Variants of a minibinder against the Fimbrin-2 calponin-homology domain

The target is the calponin-homology (CH) domain of Fimbrin-2 from Arabidopsis thaliana.

Target sequence: LPPEKILLRWMNFQLRKTEYKKTVTNFSSDVKDAEAYTNLLNVLAPEHKNPSHLAVKSSFERAKLVLEHADKMGCRRYLTAKDIVEGSPNLNLAFVAHIFQHRN

Starting binder sequence: MSVPTRAIIAIVDRFNKEGLAKEPGSRARLEELLREGLAKKGARIVKAFREPKSTVLTVDEDNGYAYIVILIYTPEKRVGVVIARPSPDQ

In silico complex, binder last:
Amino acid sequence: LPPEKILLRWMNFQLRKTEYKKTVTNFSSDVKDAEAYTNLLNVLAPEHKNPSHLAVKSSFERAKLVLEHADKMGCRRYLTAKDIVEGSPNLNLAFVAHIFQHRN
Amino acid sequence: MSVPTRAIIAIVDRFNKEGLAKEPGSRARLEELLREGLAKKGARIVKAFREPKSTVLTVDEDNGYAYIVILIYTPEKRVGVVIARPSPDQ
Repeated sequence: LPPEKILLRWMNFQLRKTEYKKTVTNFSSDVKDAEAYTNLLNVLAPEHKNPSHLAVKSSFERAKLVLEHADKMGCRRYLTAKDIVEGSPNLNLAFVAHIFQHRN
Repeated sequence: MSVPTRAIIAIVDRFNKEGLAKEPGSRARLEELLREGLAKKGARIVKAFREPKSTVLTVDEDNGYAYIVILIYTPEKRVGVVIARPSPDQ
């Protein structure tokens, strides 16, 4: 199984622990709204949850909050909110890979 | 870390320290250096997916290990590197 598919499998395993009911099948279109990332980081680092995520009105604002959460976890590198909402597959893959390695 | 992954890190670190990321053609040159360095260490690049700010390389080692190397080309003309070998046991 290719490494990027293993990372998708891992991400979906974590997401099944949450209220997020969709399956992430790629690191582009399926992550643009930042909802999968919000749920992923809430399960991996609930101590850094941002209570403002419930009032979010746009994907860009949600992506900014995701990156704030990741920053508190020590996992923010190279990725911007624009990269998330534009669906840059390589940069989103790097983000997920970094989270995977950092959180065990 | 495996010997080939240490070589990747060392090559990227030297590339950055020598300012080579600021030169024309730097992306192609880095990939050539990585390909040559990996070959010397029993590994090969089997796939590359290139985007304007990044490249993902898939690397196979002779010993059966496989992983991805993500090269990130920053606005500061430096190269970031992320190496990931996910396991089904995680």

Nothing here was measured in an experiment: the structures and the effects on binding are all computational predictions.

1. What happens when F to K is made at position 49, in the binder's first strand? The replacement is computed to be favorable. F49 rests against the target's N90 and forms a backbone hydrogen bond with it. K49 keeps only the bond, and the binder's E51 also loses a hydrogen bond to N90. These losses do not explain the gain, though lysine may suit a polar setting better than an aromatic ring. This mutant becomes the parent, the best design so far, on which the next is built.

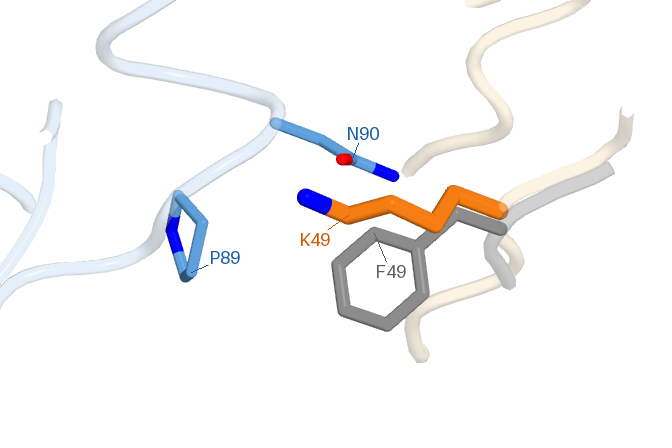
F to K at position 49, with the old side chain gray, the new one orange, and target residues P89 and N90 blue. Each close-up shows one of several predicted models, with close polar atoms joined by dashes; only those that persist from model to model count as bonds in the text.

2. How does P to F at position 86, in the fourth strand, affect the binder? It brings a large predicted gain. Both residues meet the target's P3, I6, L7 and F100, but phenylalanine probably fills this hydrophobic patch more fully, and it fits a strand better than proline does. The binder's T58 and V82 now reach target P3 and H98 respectively, its I70 leaves target L93, and the backbone hydrogen bond to target Q101 passes from I83 to R85. F86 is carried forward in the new parent.

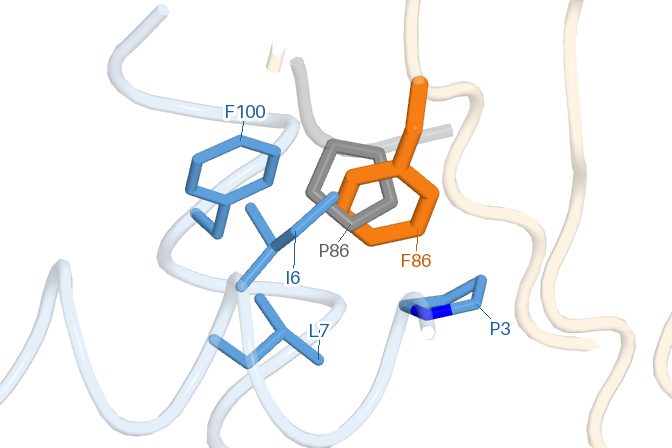
P to F at position 86, beside target residues P3, I6, L7 and F100.

3. Does E to M at position 51, in the first strand, make a difference? The modelled interaction is essentially unchanged. E51 lies against the target's P89 and N90 and hydrogen-bonds to the N90 backbone. Methionine preserves the packing without the bond, which suggests that the bond is dispensable. The parent keeps E51.

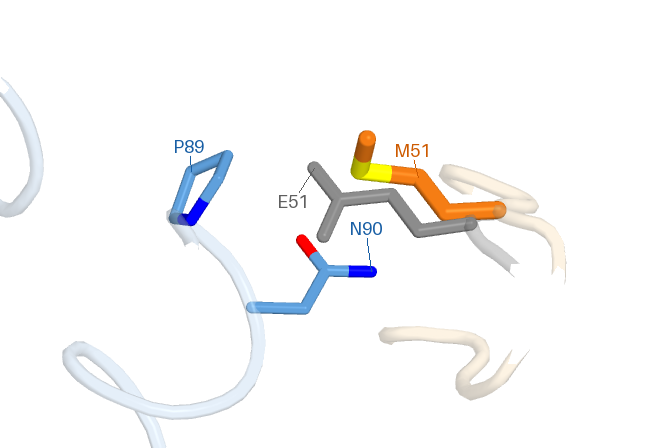
E to M at position 51, near the target's P89 and N90.

4. What follows from R to Q at position 85, in the fourth strand? There is no clear predicted gain or loss. Either residue hydrogen-bonds to the target's Q101 through the backbone, an interaction that should not need arginine's positive charge. R85 stays.

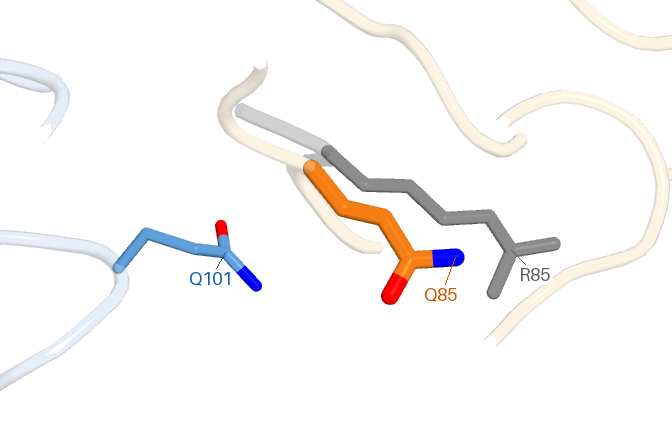
R to Q at position 85, with target residue Q101.

5. How does a mutant with E to N at position 51 compare with the parent? Its modelled interaction gets weaker. The shorter asparagine only grazes the target's N90, giving up glutamate's packing against P89 and N90 and its bond to the N90 backbone. The binder's K49 loses its backbone bond to N90 too. A looser hold on this part of the target is the likely cause, and the replacement is dropped.

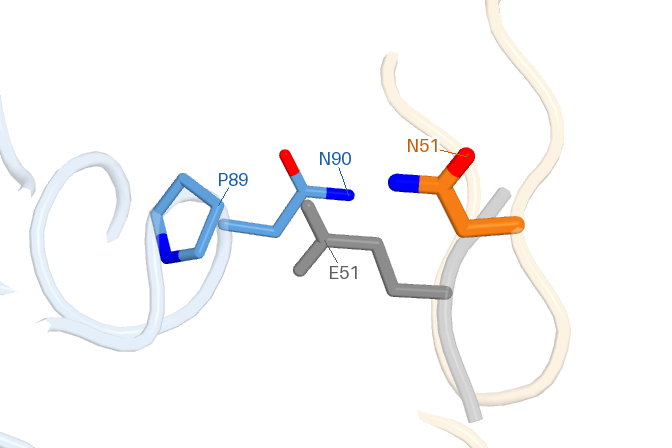
E to N at position 51, alongside target residues P89 and N90.

6. And what of E to S at position 51? This is computed to be about neutral. Serine also gives up glutamate's packing and the backbone bond made by binder K49, but it forms its own hydrogen bond to the target's N90. Comparison with asparagine and methionine suggests that position 51 needs some firm contact with N90, whether polar or nonpolar. The parent is retained.

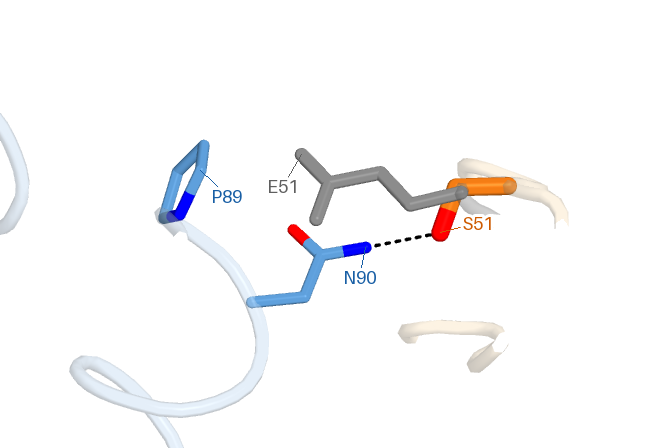
E to S at position 51, shown with P89 and N90 of the target.

7. What does I to Y at position 68, in the third strand, do? Predicted binding stays about level. Isoleucine touches the target's P3 and L93, while tyrosine adds E4 and L7 and a hydrogen bond to the E4 backbone. Meanwhile the binder's T58 loses touch with target P3. The new contacts may be offset by the cost of accommodating the ring, and I68 remains.

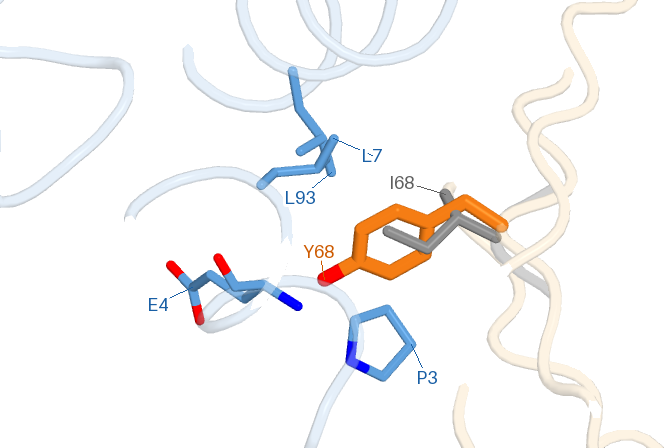
I to Y at position 68, among target residues P3, E4, L7 and L93.

8. Does R to Y at position 85 alter predicted binding? Hardly at all. Tyrosine keeps the backbone hydrogen bond to the target's Q101 and also leans against that residue. With arginine, glutamine and tyrosine faring alike, the side chain here seems to matter little. The parent is unchanged.

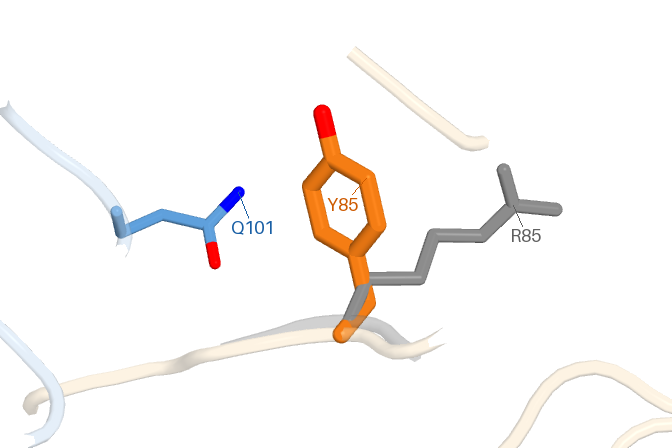
R to Y at position 85, next to the target's Q101.

9. What is the effect of F to T at position 86? The result is a large predicted loss. Threonine still meets the target's I6 and F100 but no longer reaches P3 or L7. Elsewhere, binder E51 loses its contact with target P89 and its bond to the N90 backbone, while binder V82 picks up target A97. Like proline, threonine is probably too small to cover the hydrophobic patch, and F86 is kept.

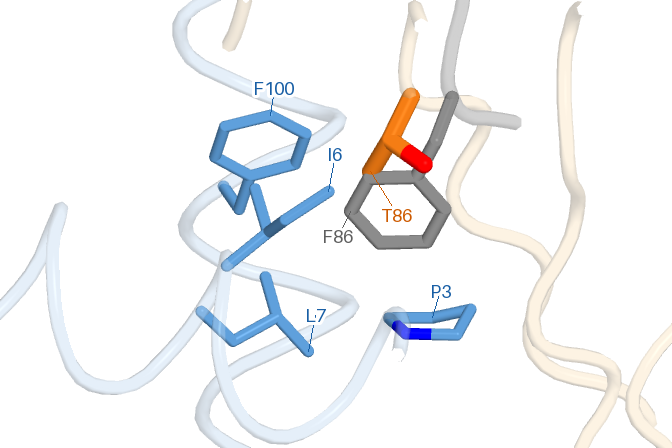
F to T at position 86, with the target's P3, I6, L7 and F100.

10. How does the binder fare with I to M at position 70, in the third strand? The replacement is computed to be unfavorable. Isoleucine sits against the target's A94, and methionine extends to A97 as well, but binder E51 comes away from target P89. A longer, more flexible side chain may fit awkwardly against this helix despite touching more of it. The mutant is set aside.

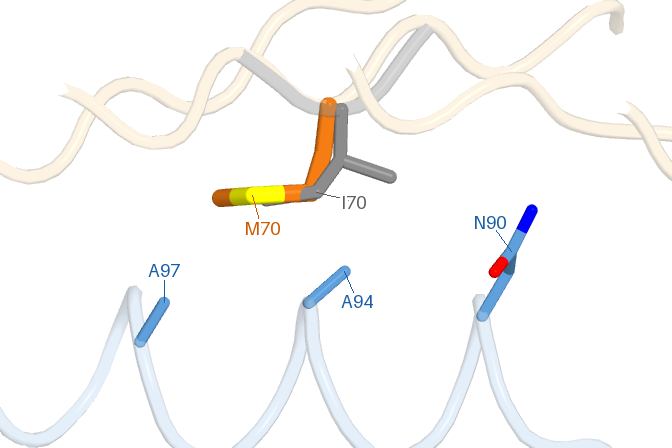
I to M at position 70, near target residues N90, A94 and A97.

11. What comes of I to S at position 72, further along that strand? The modelled interaction gets much weaker. Isoleucine nestles against the target's Y78 and L91, which the small, polar serine scarcely reaches. Binder S54 gains a contact with L91, but binder T58 leaves target P3, and binder R85 loses its backbone bond to target Q101. The missing hydrophobic packing is the most plausible cause. The parent keeps I72.

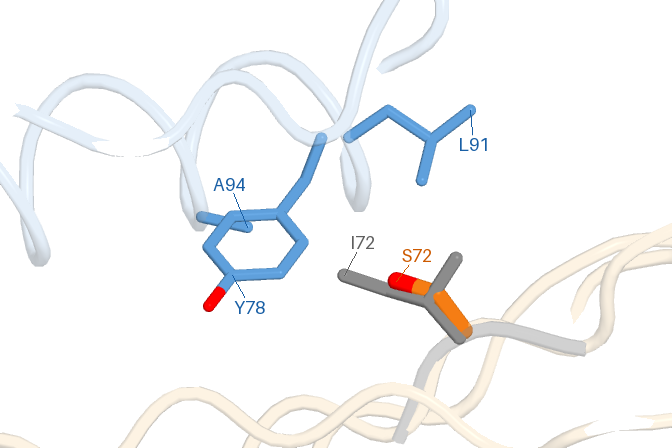
I to S at position 72, beside the target's Y78, L91 and A94.

12. Does T to S at position 58, in the second strand, matter? It is computed to have little effect, so T58 stays. Lacking threonine's methyl group, serine has no lasting contact with the target's P3, and the backbone bond from binder R85 to target Q101 disappears. The previous mutant loses these same interactions, which supports attributing its large predicted loss to position 72 itself.

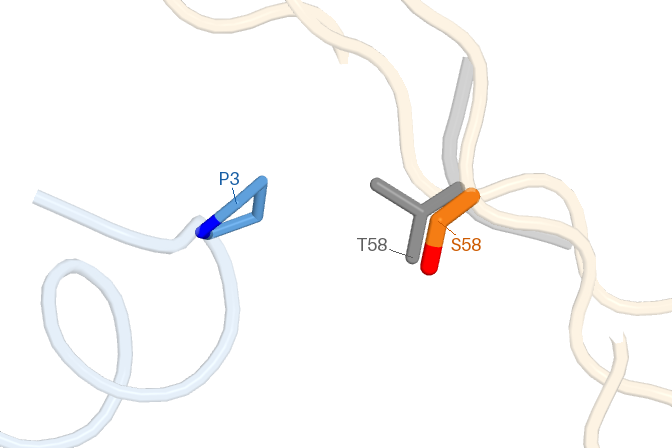
T to S at position 58, with target residue P3.

13. What about Q to G at position 90, the binder's last residue? Predicted binding is much the same. Glutamine rests on the target's I6, whereas glycine only brushes I6 and R9. A contact from a terminal loop, which is likely to be mobile, may be worth little. The replacement is not carried forward.

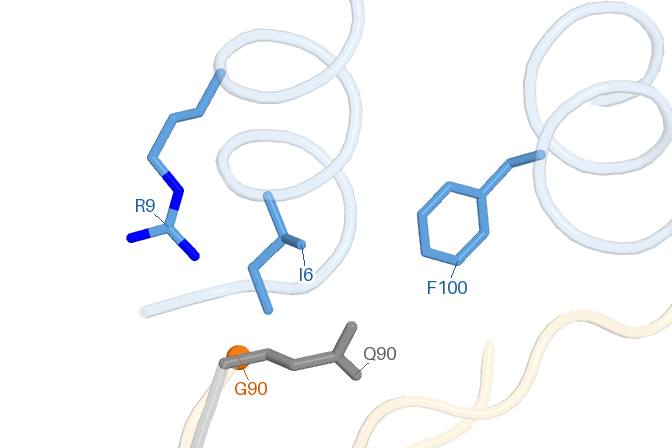
Q to G at binder position 90, near target residues I6, R9 and F100.

14. How does I to V at position 70 turn out? The modelled interaction gets stronger. Both side chains touch the target's A94, so the contacts alone do not explain it. Since valine outperforms isoleucine and methionine falls behind it, one reasonable inference is that space is tight and a compact residue lets the strand settle against the helix. This mutant becomes the parent.

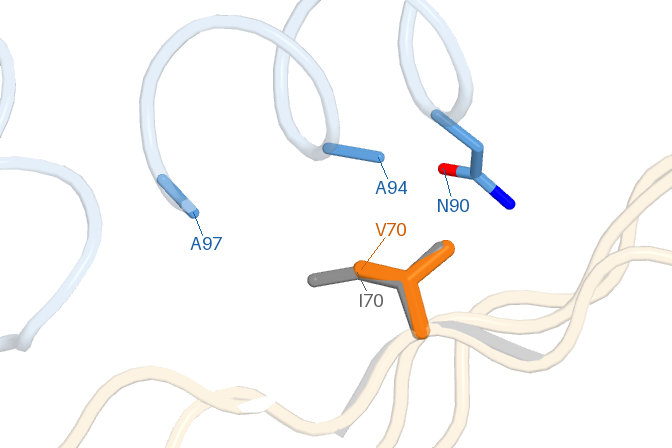
I to V at position 70, shown with the target's N90, A94 and A97.

15. What does K to R at position 49 do to this parent? It gives neither a clear predicted gain nor a loss. Arginine keeps the backbone bond to the target's N90, and adds a further hydrogen bond to N90 and a salt bridge with target E4. Such polar contacts compete with water, which may cancel their benefit. K49 is retained.

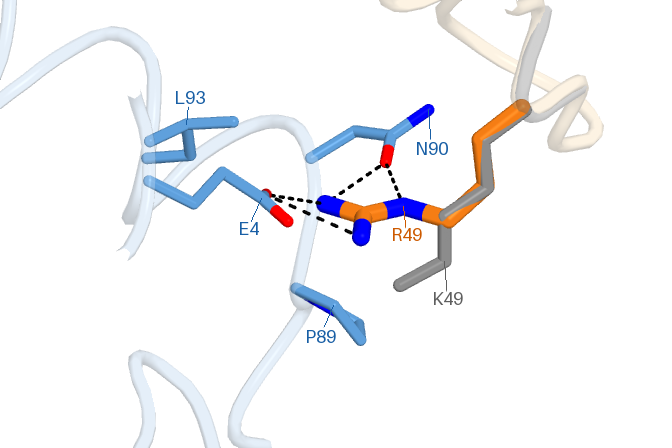
K to R at position 49, among target residues E4, P89, N90 and L93.

16. Is predicted binding affected by R to S at position 50, in the first strand? Not appreciably. Arginine and serine each make only a glancing contact with the target's N90, so there appears to be little at stake. The parent keeps R50.

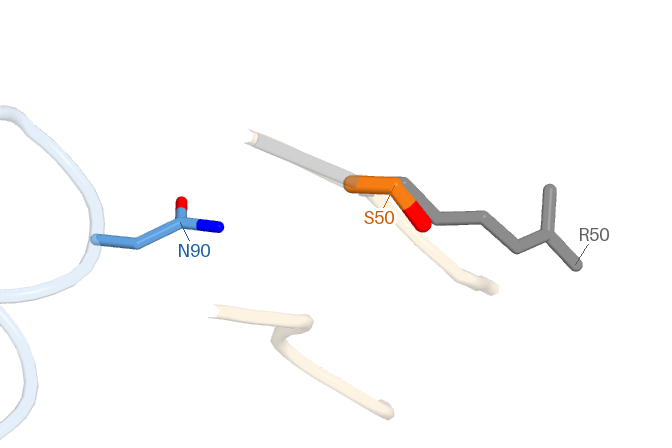
R to S at position 50, with N90 of the target.

17. Where does E to L at position 51 leave the design? The modelled interaction holds steady. Leucine maintains the packing against the target's P89 and N90 but loses the bond to the N90 backbone, while binder S54 comes to rest against N90. As with methionine, nonpolar contact seems sufficient here. E51 stays.

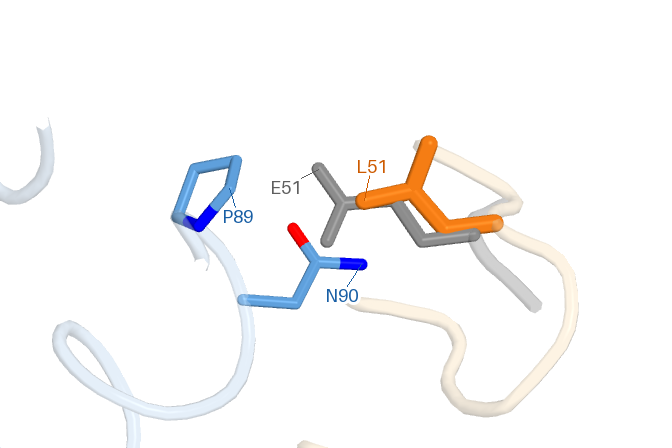
E to L at position 51, beside target residues P89 and N90.

The best design overall is mutant 14, which combines F to K at position 49, I to V at position 70 and P to F at position 86. It shows a large predicted gain over the starting binder, and its interface is modelled with confidence.

Final binder sequence: MSVPTRAIIAIVDRFNKEGLAKEPGSRARLEELLREGLAKKGARIVKAKREPKSTVLTVDEDNGYAYIVVLIYTPEKRVGVVIARFSPDQ

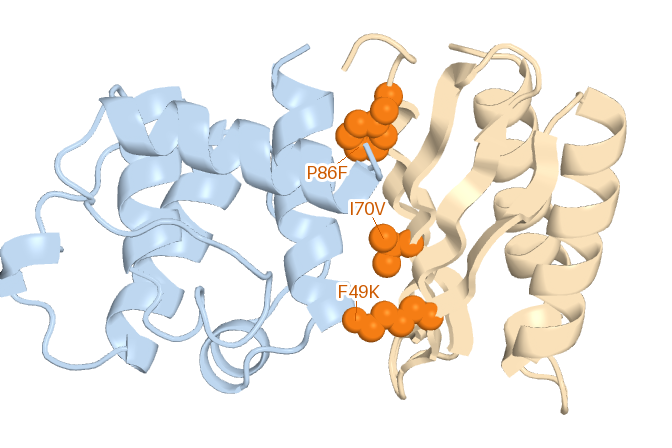
The whole final complex, with the target pale blue, the binder pale orange, and side chains that differ from the start as orange spheres.

For this target, the predictions favor a binder whose strands present hydrophobic side chains of well-matched size to a mostly helical surface. Positions 86 and 72 matter most. Position 86 does best with a large aromatic residue over the target's P3, I6, L7 and F100, and position 72 with a substantial nonpolar one, such as isoleucine, against target Y78 and L91. Position 70, facing target A94, prefers compact valine.

Around the target's N90, the predictions favor lysine or arginine over phenylalanine at binder position 49, and a residue at 51 that keeps hold of N90, as glutamate, methionine, leucine and serine all do. Binder positions 50, 58, 68, 85 and 90 tolerate the replacements tried, and extra contacts alone do not ensure a predicted gain. The choices to avoid are proline or threonine at 86, serine at 72, methionine at 70 and asparagine at 51.